Biochemist: The target is a CheW-like domain-containing protein from Pseudomonadota: MKTAAKITTPHHNPHRYVLLHFDDRYLFVPQADVHAVEIIADAHLTRTATGSVGWFGHGSESPLFCLDKALSLLLEVPESREYFVLLKAAKQPFGLTCDEVENIDLQREHLHRQKLPTVMKTTFSPISQLVIYQSQLGCVCQGADLVHYLTQLSKQFMQGRR

The starting minibinder is: MIDEFKKSFSEFEEEQSENASEIERKIVTFLVQITERNIIFEVKEELRKAKSKKKVRKLEKEFKKSQKRKKEELKPKFKELFEIF

Predicted complex (target, then binder):
């Protein structure tokens, strides 16, 4: 069975998130911003000149990116990255590798949201809030901000190789 | 320069994690690593634009001051987050 598990957004539900887990990092992305969740085995993994780790999709190349725990580019995919999440974007979705994926409802009061410290704010950073969930520290990232962030990392990577 | 900034943040991280619980260490590590990433991104952008050794030295001084300020801004946030757990 090759059909990817697609995360269905039944309607605008601002409390539903896709939780991406990798390297002890938890990214909470609004479910509405996620196009699909796929298995890494279905991707074409290769080194690229753009800093991506490959691509996904028939004829229309969704770039795949891999981030370390500091949210910097990894140029090789760790063995643990069994999935990737396709983030909605203007042209084609952008892929982000992860170890695990789950659906989370952040409506519950047992979830602690914290304002992002000013020191962590930048115009390119994808993080909008800090979240404490099940004794783990995570961050909320809007999908468009993640796509923009990945684009900026790719641009810097390409500029650094000149 | 970048290696020096990384070393300075690493020393700060170790200092702030002294006698910390496991979750407190995760908080310190996460916030320091993201702050470091943000500064290093900016350093790389500004160094690419610099045309002279004089500008590079000026940038180095400015970023060292920024790093010190960011470390001081992080300390109260660590404490705030520690109290949540």
């Amino acid at each position: 069975m090759k059909t990817a598990a697609k995360i269905t957004t039944p309607h605008h539900n601002p409390h539903r998130y896709v939780l991406l887990h990798f390297d002890d990092r938890y990214l909470f992305v609004p479910q509405a911003d996620v196009h699909a969740v796929e298995i890494i085995a279905d991707a074409h993994l290769t080194r690229t000149a753009t800093g991506s780790v490959g691509w996904f999709g028939h004829g229309s190349e969704s770039p795949l990116f891999c981030l370390d725990k500091a949210l910097s580019l990894l140029l090789e995919v760790p063995e643990s990255r069994e999935y990737f999440v396709l983030l909605k974007a203007a042209k084609q979705p952008f892929g982000l590798t992860c170890d695990e994926v789950e659906n989370i409802d952040l409506q519950r009061e047992h979830l602690h949201r914290q304002k992002l410290p000013t020191v962590m704010k930048t115009t390119f950073s994808p993080i909008s809030q800090l979240v404490i969930y099940q004794s783990q520290l995570g961050c909320v990232c809007q999908g468009a901000d993640l796509v923009h962030y990945l684009t900026q990392l790719s641009k810097q990577f390409m500029q650094g190789r000149r | 320069m970048i290696d020096e900034f990384k070393k300075s943040f690493s020393e700060f991280e170790e200092e702030q994690s002294e006698n910390a619980s496991e979750i407190e260490r995760k908080i310190v590590t996460f916030l320091v690593q993201i702050t470091e990433r943000n500064i290093i991104f900016e350093v790389k952008e500004e160094l690419r634009k610099a045309k002279s050794k004089k500008k590079v030295r000026k940038l180095e001084k400015e970023f060292k001051k920024s790093q010190k300020r960011k470390k001081e801004e992080l300390k109260p946030k660590f404490k705030e987050l520690f109290e949540i757990f």

The structures and binding effects here are model predictions, so experiments might disagree.

Mutating the binder with F41L would impair recognition of the target. True?

Structural biologist: True, predicted recognition is impaired. In the binder's second helix, Phe41 rests against target Phe124, Gln152, Leu153 and Gln156. Leucine only grazes that area, suggesting that it takes a broad ring to cover it. The starting design remains our baseline.

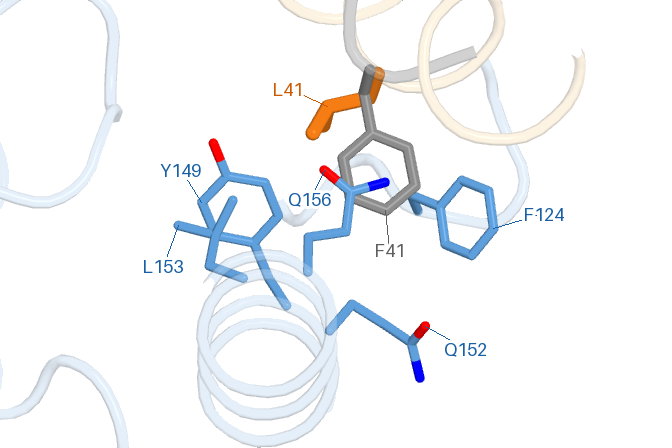
F41L near target Phe124, Tyr149, Leu153 and Gln156, with the old side chain gray, the new orange and target residues blue. Dashes in these pictures mark polar contacts in a single prediction; only those that persist from model to model count as bonds in the text.

Biochemist: True or false: K70H/E73N would boost affinity.

Structural biologist: False; predicted affinity drops sharply. Binder Lys70 and Glu73, in the third helix, both lean on target Val119. The mutant cannot be placed reliably, so its contacts offer no explanation.

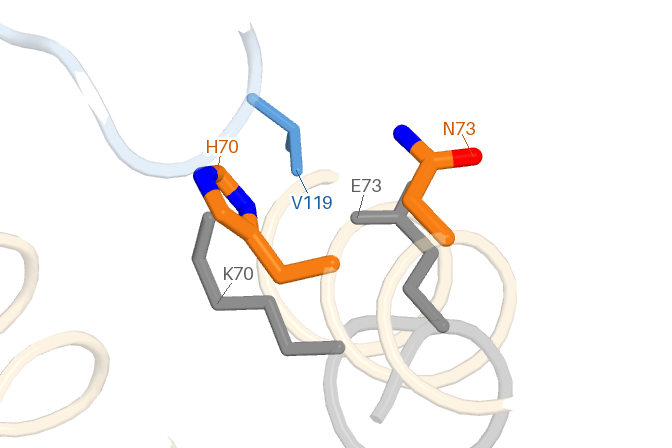
K70H/E73N beside target Val119.

Biochemist: Does K26D/I84Y outperform the baseline at binding?

Structural biologist: Yes, it is predicted to, and becomes the baseline. In the binder's second helix, Asp26 trades lysine's hydrogen bond to target Gln136 for salt bridges with the positively charged Arg25 and Lys69. In the third, Tyr84 keeps isoleucine's contacts with target Gln114 and Ile132, reaches His112 and hydrogen-bonds to Gln114. Either mutation could be responsible.

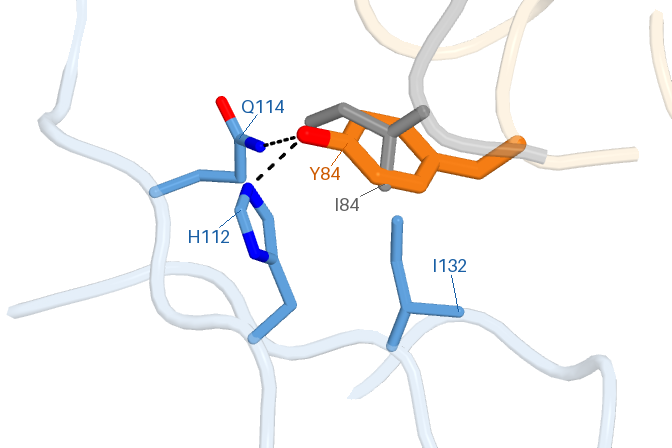
I84Y with target His112, Gln114 and Ile132.

Biochemist: R37I would impair recognition. True?

Structural biologist: True, modelled recognition suffers. Binder Arg37, midway along the second helix, hydrogen-bonds to target Ser72, Tyr149 and the backbone of Ala70 and Leu71. Isoleucine touches target Phe124 instead, and its side chain cannot donate those bonds, which probably explains the loss.

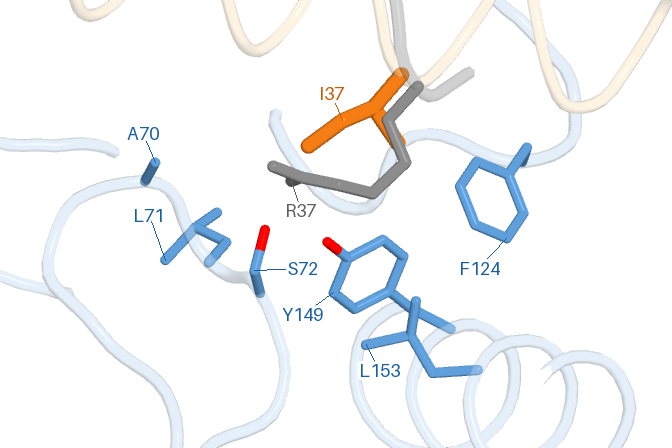
R37I among target Ala70, Leu71, Ser72, Phe124 and Tyr149.

Biochemist: True or false: N19G/F41L would raise affinity.

Structural biologist: False; computed affinity goes down. Binder loop position 19 has no lasting target contact either way. Leu41 retains target Phe124 and Gln156 but gives up Tyr149, Gln152 and Leu153. That echoes F41L alone, though glycine may contribute.

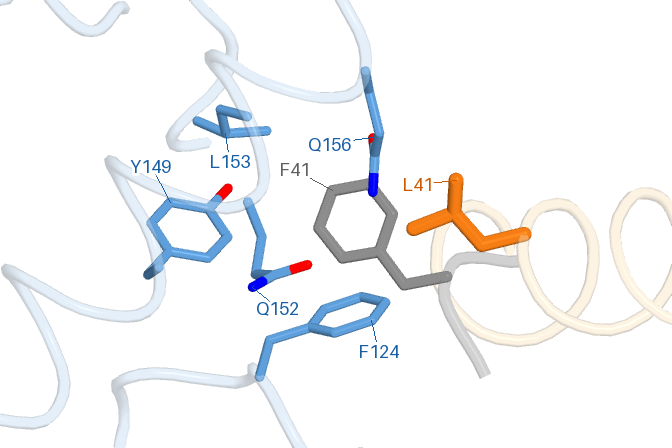
F41L with target Phe124, Tyr149, Gln152, Leu153 and Gln156.

Biochemist: Does the E42Y mutant bind better than the baseline?

Structural biologist: No, it is predicted to underperform. Glu42, in the binder's second helix, lies against target Phe124, whereas tyrosine finds no stable partner. Having an aromatic neighbour does not guarantee stacking.

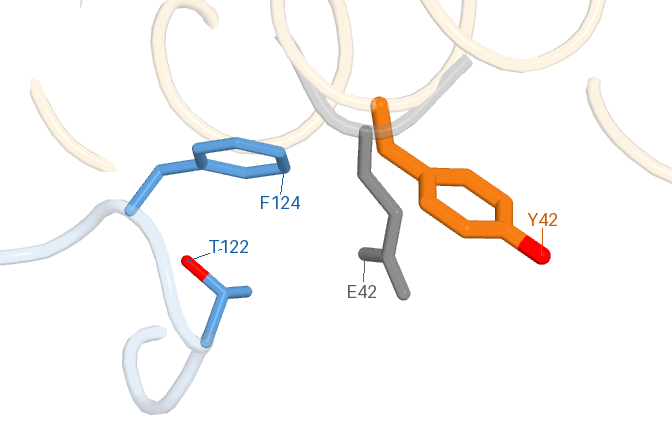
E42Y near target Thr122 and Phe124.

Biochemist: R37M would weaken recognition. Is that so?

Structural biologist: It is, according to the prediction. Methionine touches target Phe124 and Tyr149 but forfeits arginine's hydrogen bonds. As with isoleucine, greasy contact seems a poor substitute for that polar network.

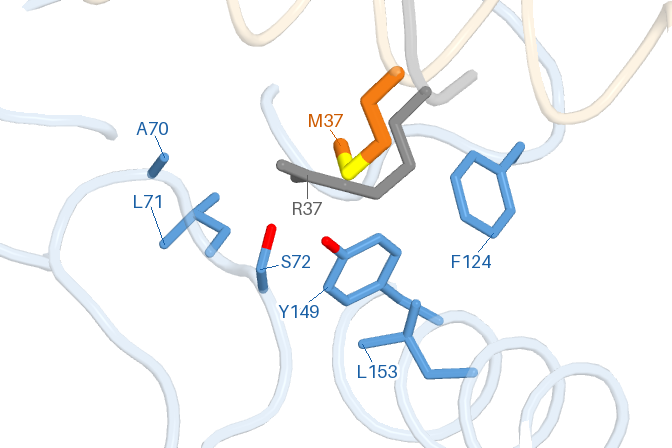
R37M among target Ala70, Leu71, Ser72, Phe124 and Tyr149.

Biochemist: True or false: E42Q would boost affinity.

Structural biologist: False; expected affinity falls. Glutamine is about the size of glutamate, yet it loses the contact with target Phe124. The negative charge may matter, although the contacts don't show why.

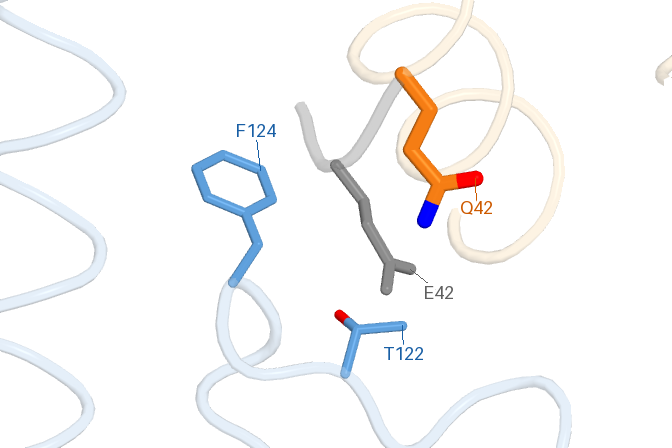
E42Q near target Thr122 and Phe124.

Biochemist: Does E42D/E80Q outperform the baseline?

Structural biologist: No, its modelled binding is weaker. In the binder's third helix, Gln80 makes a backbone hydrogen bond with target Gln114, which Glu80 only brushed. Binder Asp42 keeps the charge but loses target Phe124, so reach may matter too, though neither mutation is isolated here.

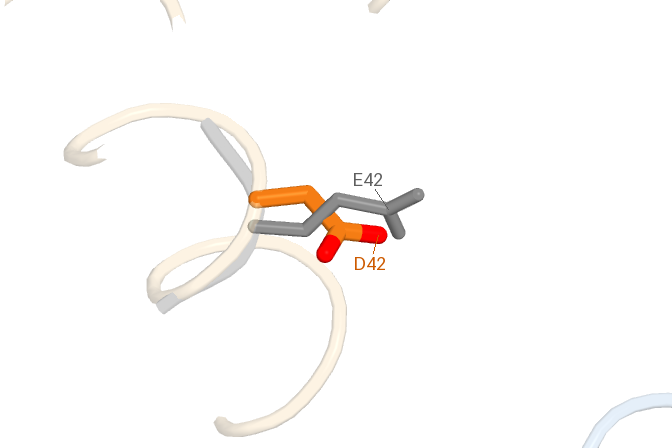
E42D, with the old binder laid onto the new pose and no target residue near enough to draw.

Biochemist: E46L would impair recognition. True?

Structural biologist: Not true; predicted recognition improves, and Leu46 joins the baseline. Neither residue at this second-helix position holds a target contact. Elsewhere, binder Ile34 gains target Ile127 and Tyr149, and binder Glu42 hydrogen-bonds to the backbone of target Thr123, while binder Lys77 loses a bond to target Gln114. The benefit looks indirect, perhaps through how the helix sits.

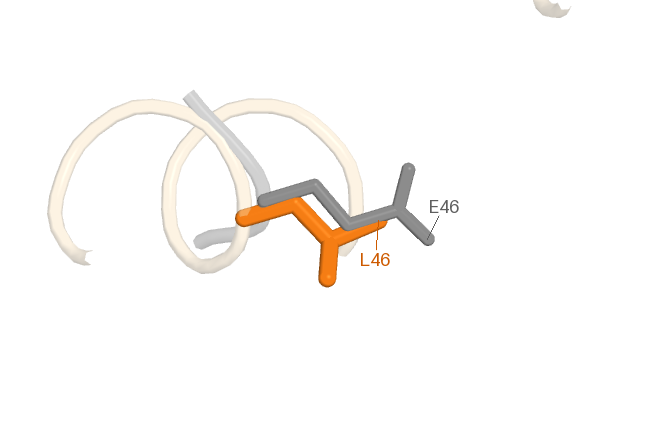
E46L, with no target residue near enough to draw.

Biochemist: True or false: R37E/E42D would increase affinity.

Structural biologist: False; computed affinity falls steeply. Binder Glu37 still hydrogen-bonds to target Ser72 but loses arginine's bonds to Tyr149 and the Ala70 backbone. Binder Asp42 lets go of target Thr122, Thr123 and Phe124. Weakening both anchors together plausibly accounts for the large drop.

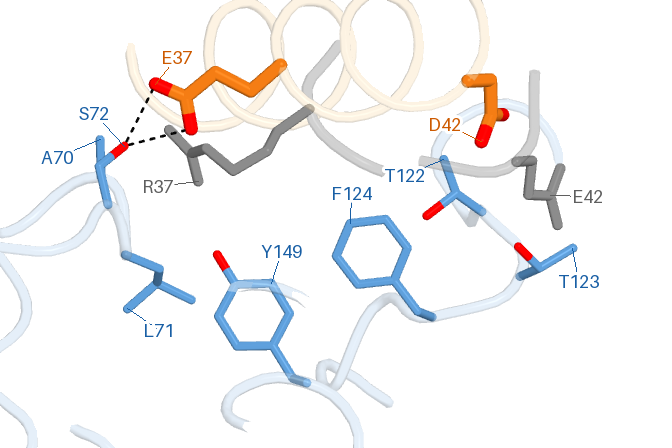
R37E/E42D with target Ala70, Ser72, Thr123, Phe124 and Tyr149.

Biochemist: Does R48E/K77A beat the baseline at binding?

Structural biologist: No, they are predicted to perform alike, so the baseline stays. In the binder's second helix, Glu48 skims target Lys155 and Gln159, where Arg48 had no steady partner. In the third, Ala77 loses lysine's contacts with target Lys115 and Leu130, keeps Pro117 and gains a backbone hydrogen bond with Gln114. These changes may offset each other.

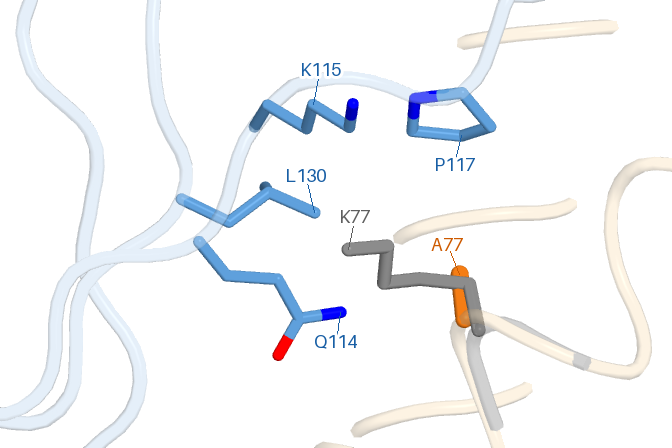
K77A with target Gln114, Lys115, Pro117 and Leu130.

Biochemist: F41R/L74V would impair recognition. True?

Structural biologist: True, and severely in the prediction. Arginine puts a charge where binder Phe41 meets a largely hydrophobic patch, and valine shortens the third helix's Leu74, which touches target Val119 and Met120. Either could hurt, but no dependable bound arrangement emerges to show how.

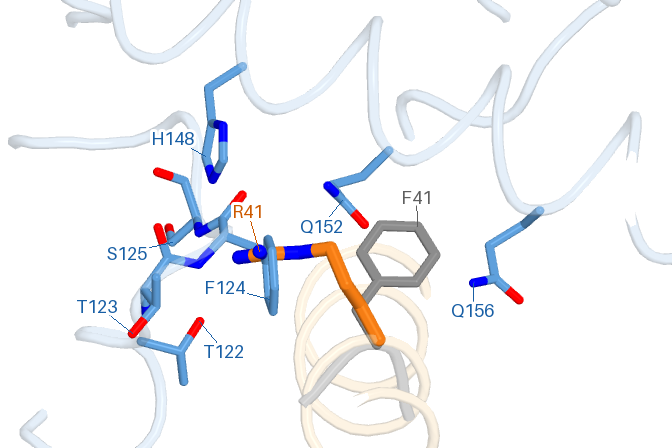
F41R, with the mutant laid onto the earlier design's pose, near target Phe124, His148, Gln152 and Gln156.

Biochemist: True or false: F41L/E42Q would boost affinity.

Structural biologist: False; predicted affinity is far lower. Binder Leu41 loses target Tyr149, Gln152 and Leu153, while binder Gln42 loses target Thr122, Thr123 and Phe124. Each mutation is unfavorable alone on an earlier baseline, so both probably contribute.

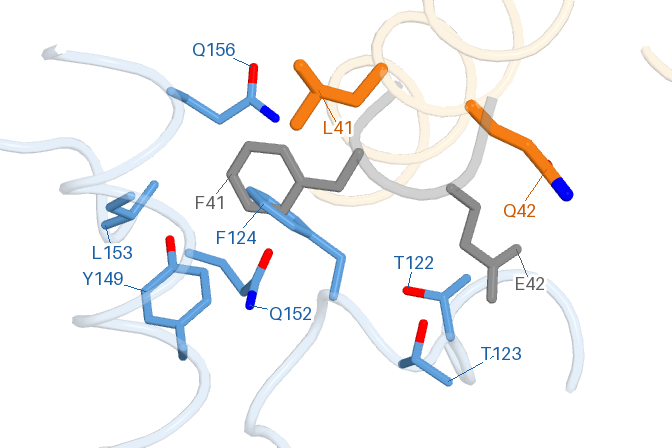
F41L/E42Q with target Thr122, Thr123, Phe124, Tyr149 and Gln156.

Biochemist: Does S21N/N38L outperform the baseline?

Structural biologist: Yes, modelled binding improves, and both mutations are kept. Binder loop position 21 makes no steady contact before or after. In the second helix, Asn38 touches only target Ser125, while leucine adds Phe124 and Tyr149. A hydrophobic side chain against those rings is the likelier cause, though it isn't tested alone.

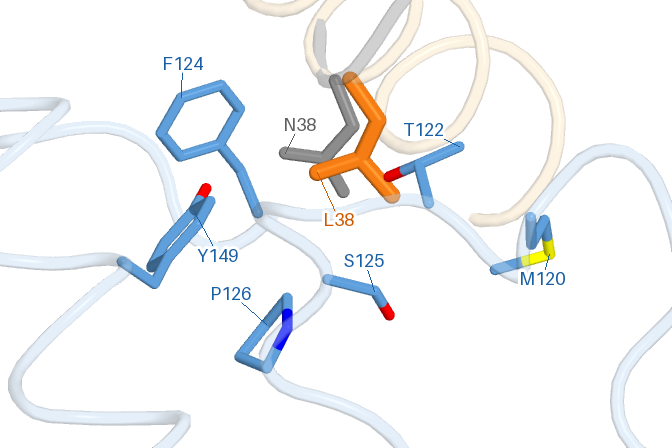
N38L among target Met120, Phe124, Ser125 and Tyr149.

Biochemist: Which design comes out best overall?

Structural biologist: The one carrying S21N/K26D/N38L/E46L/I84Y, predicted to bind far better than the start, with a confidently modelled interface: MIDEFKKSFSEFEEEQSENANEIERDIVTFLVQITERLIIFEVKELLRKAKSKKKVRKLEKEFKKSQKRKKEELKPKFKELFEYF

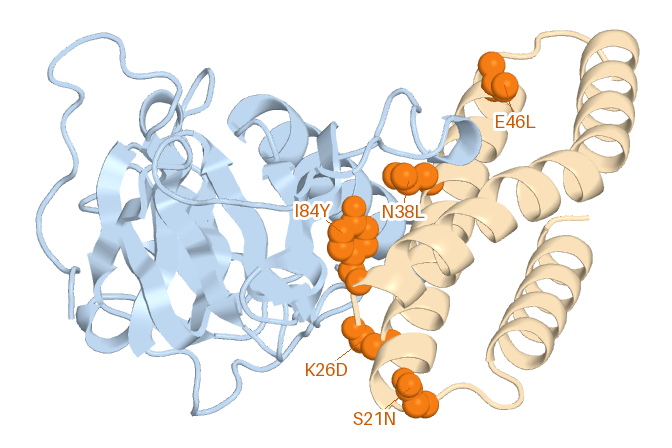
The final complex, with the target pale blue, the binder pale orange and side chains that differ from the start as orange spheres.

Biochemist: So what does this target want from a binder?

Structural biologist: The predictions favor a hydrophobic face on the binder's second helix. Its Phe30 and Ile34 cover target Ala70 and Leu71, while its Leu38 and the broad ring of Phe41 meet target Phe124 and Tyr149.

Polar anchors flank that face: binder Asp26 pairs with target Arg25 and Lys69, binder Arg37 donates hydrogen bonds around target Ser72, and binder Glu42 reaches target Thr123. Leucine is favored over glutamate at binder position 46, despite making no direct contact.

The third helix supplies Lys70, Glu73 and Leu74 around target Val119, and Tyr84, which offers both a ring and a hydrogen bond, at target His112 and Gln114.

The predictions argue against shrinking binder Phe41 to leucine, making Arg37 hydrophobic, or replacing Glu42 with tyrosine or glutamine. Aspartate at 42, glutamate at 37, arginine at 41 and changes facing target Val119 also look risky, though that evidence comes only from paired mutations.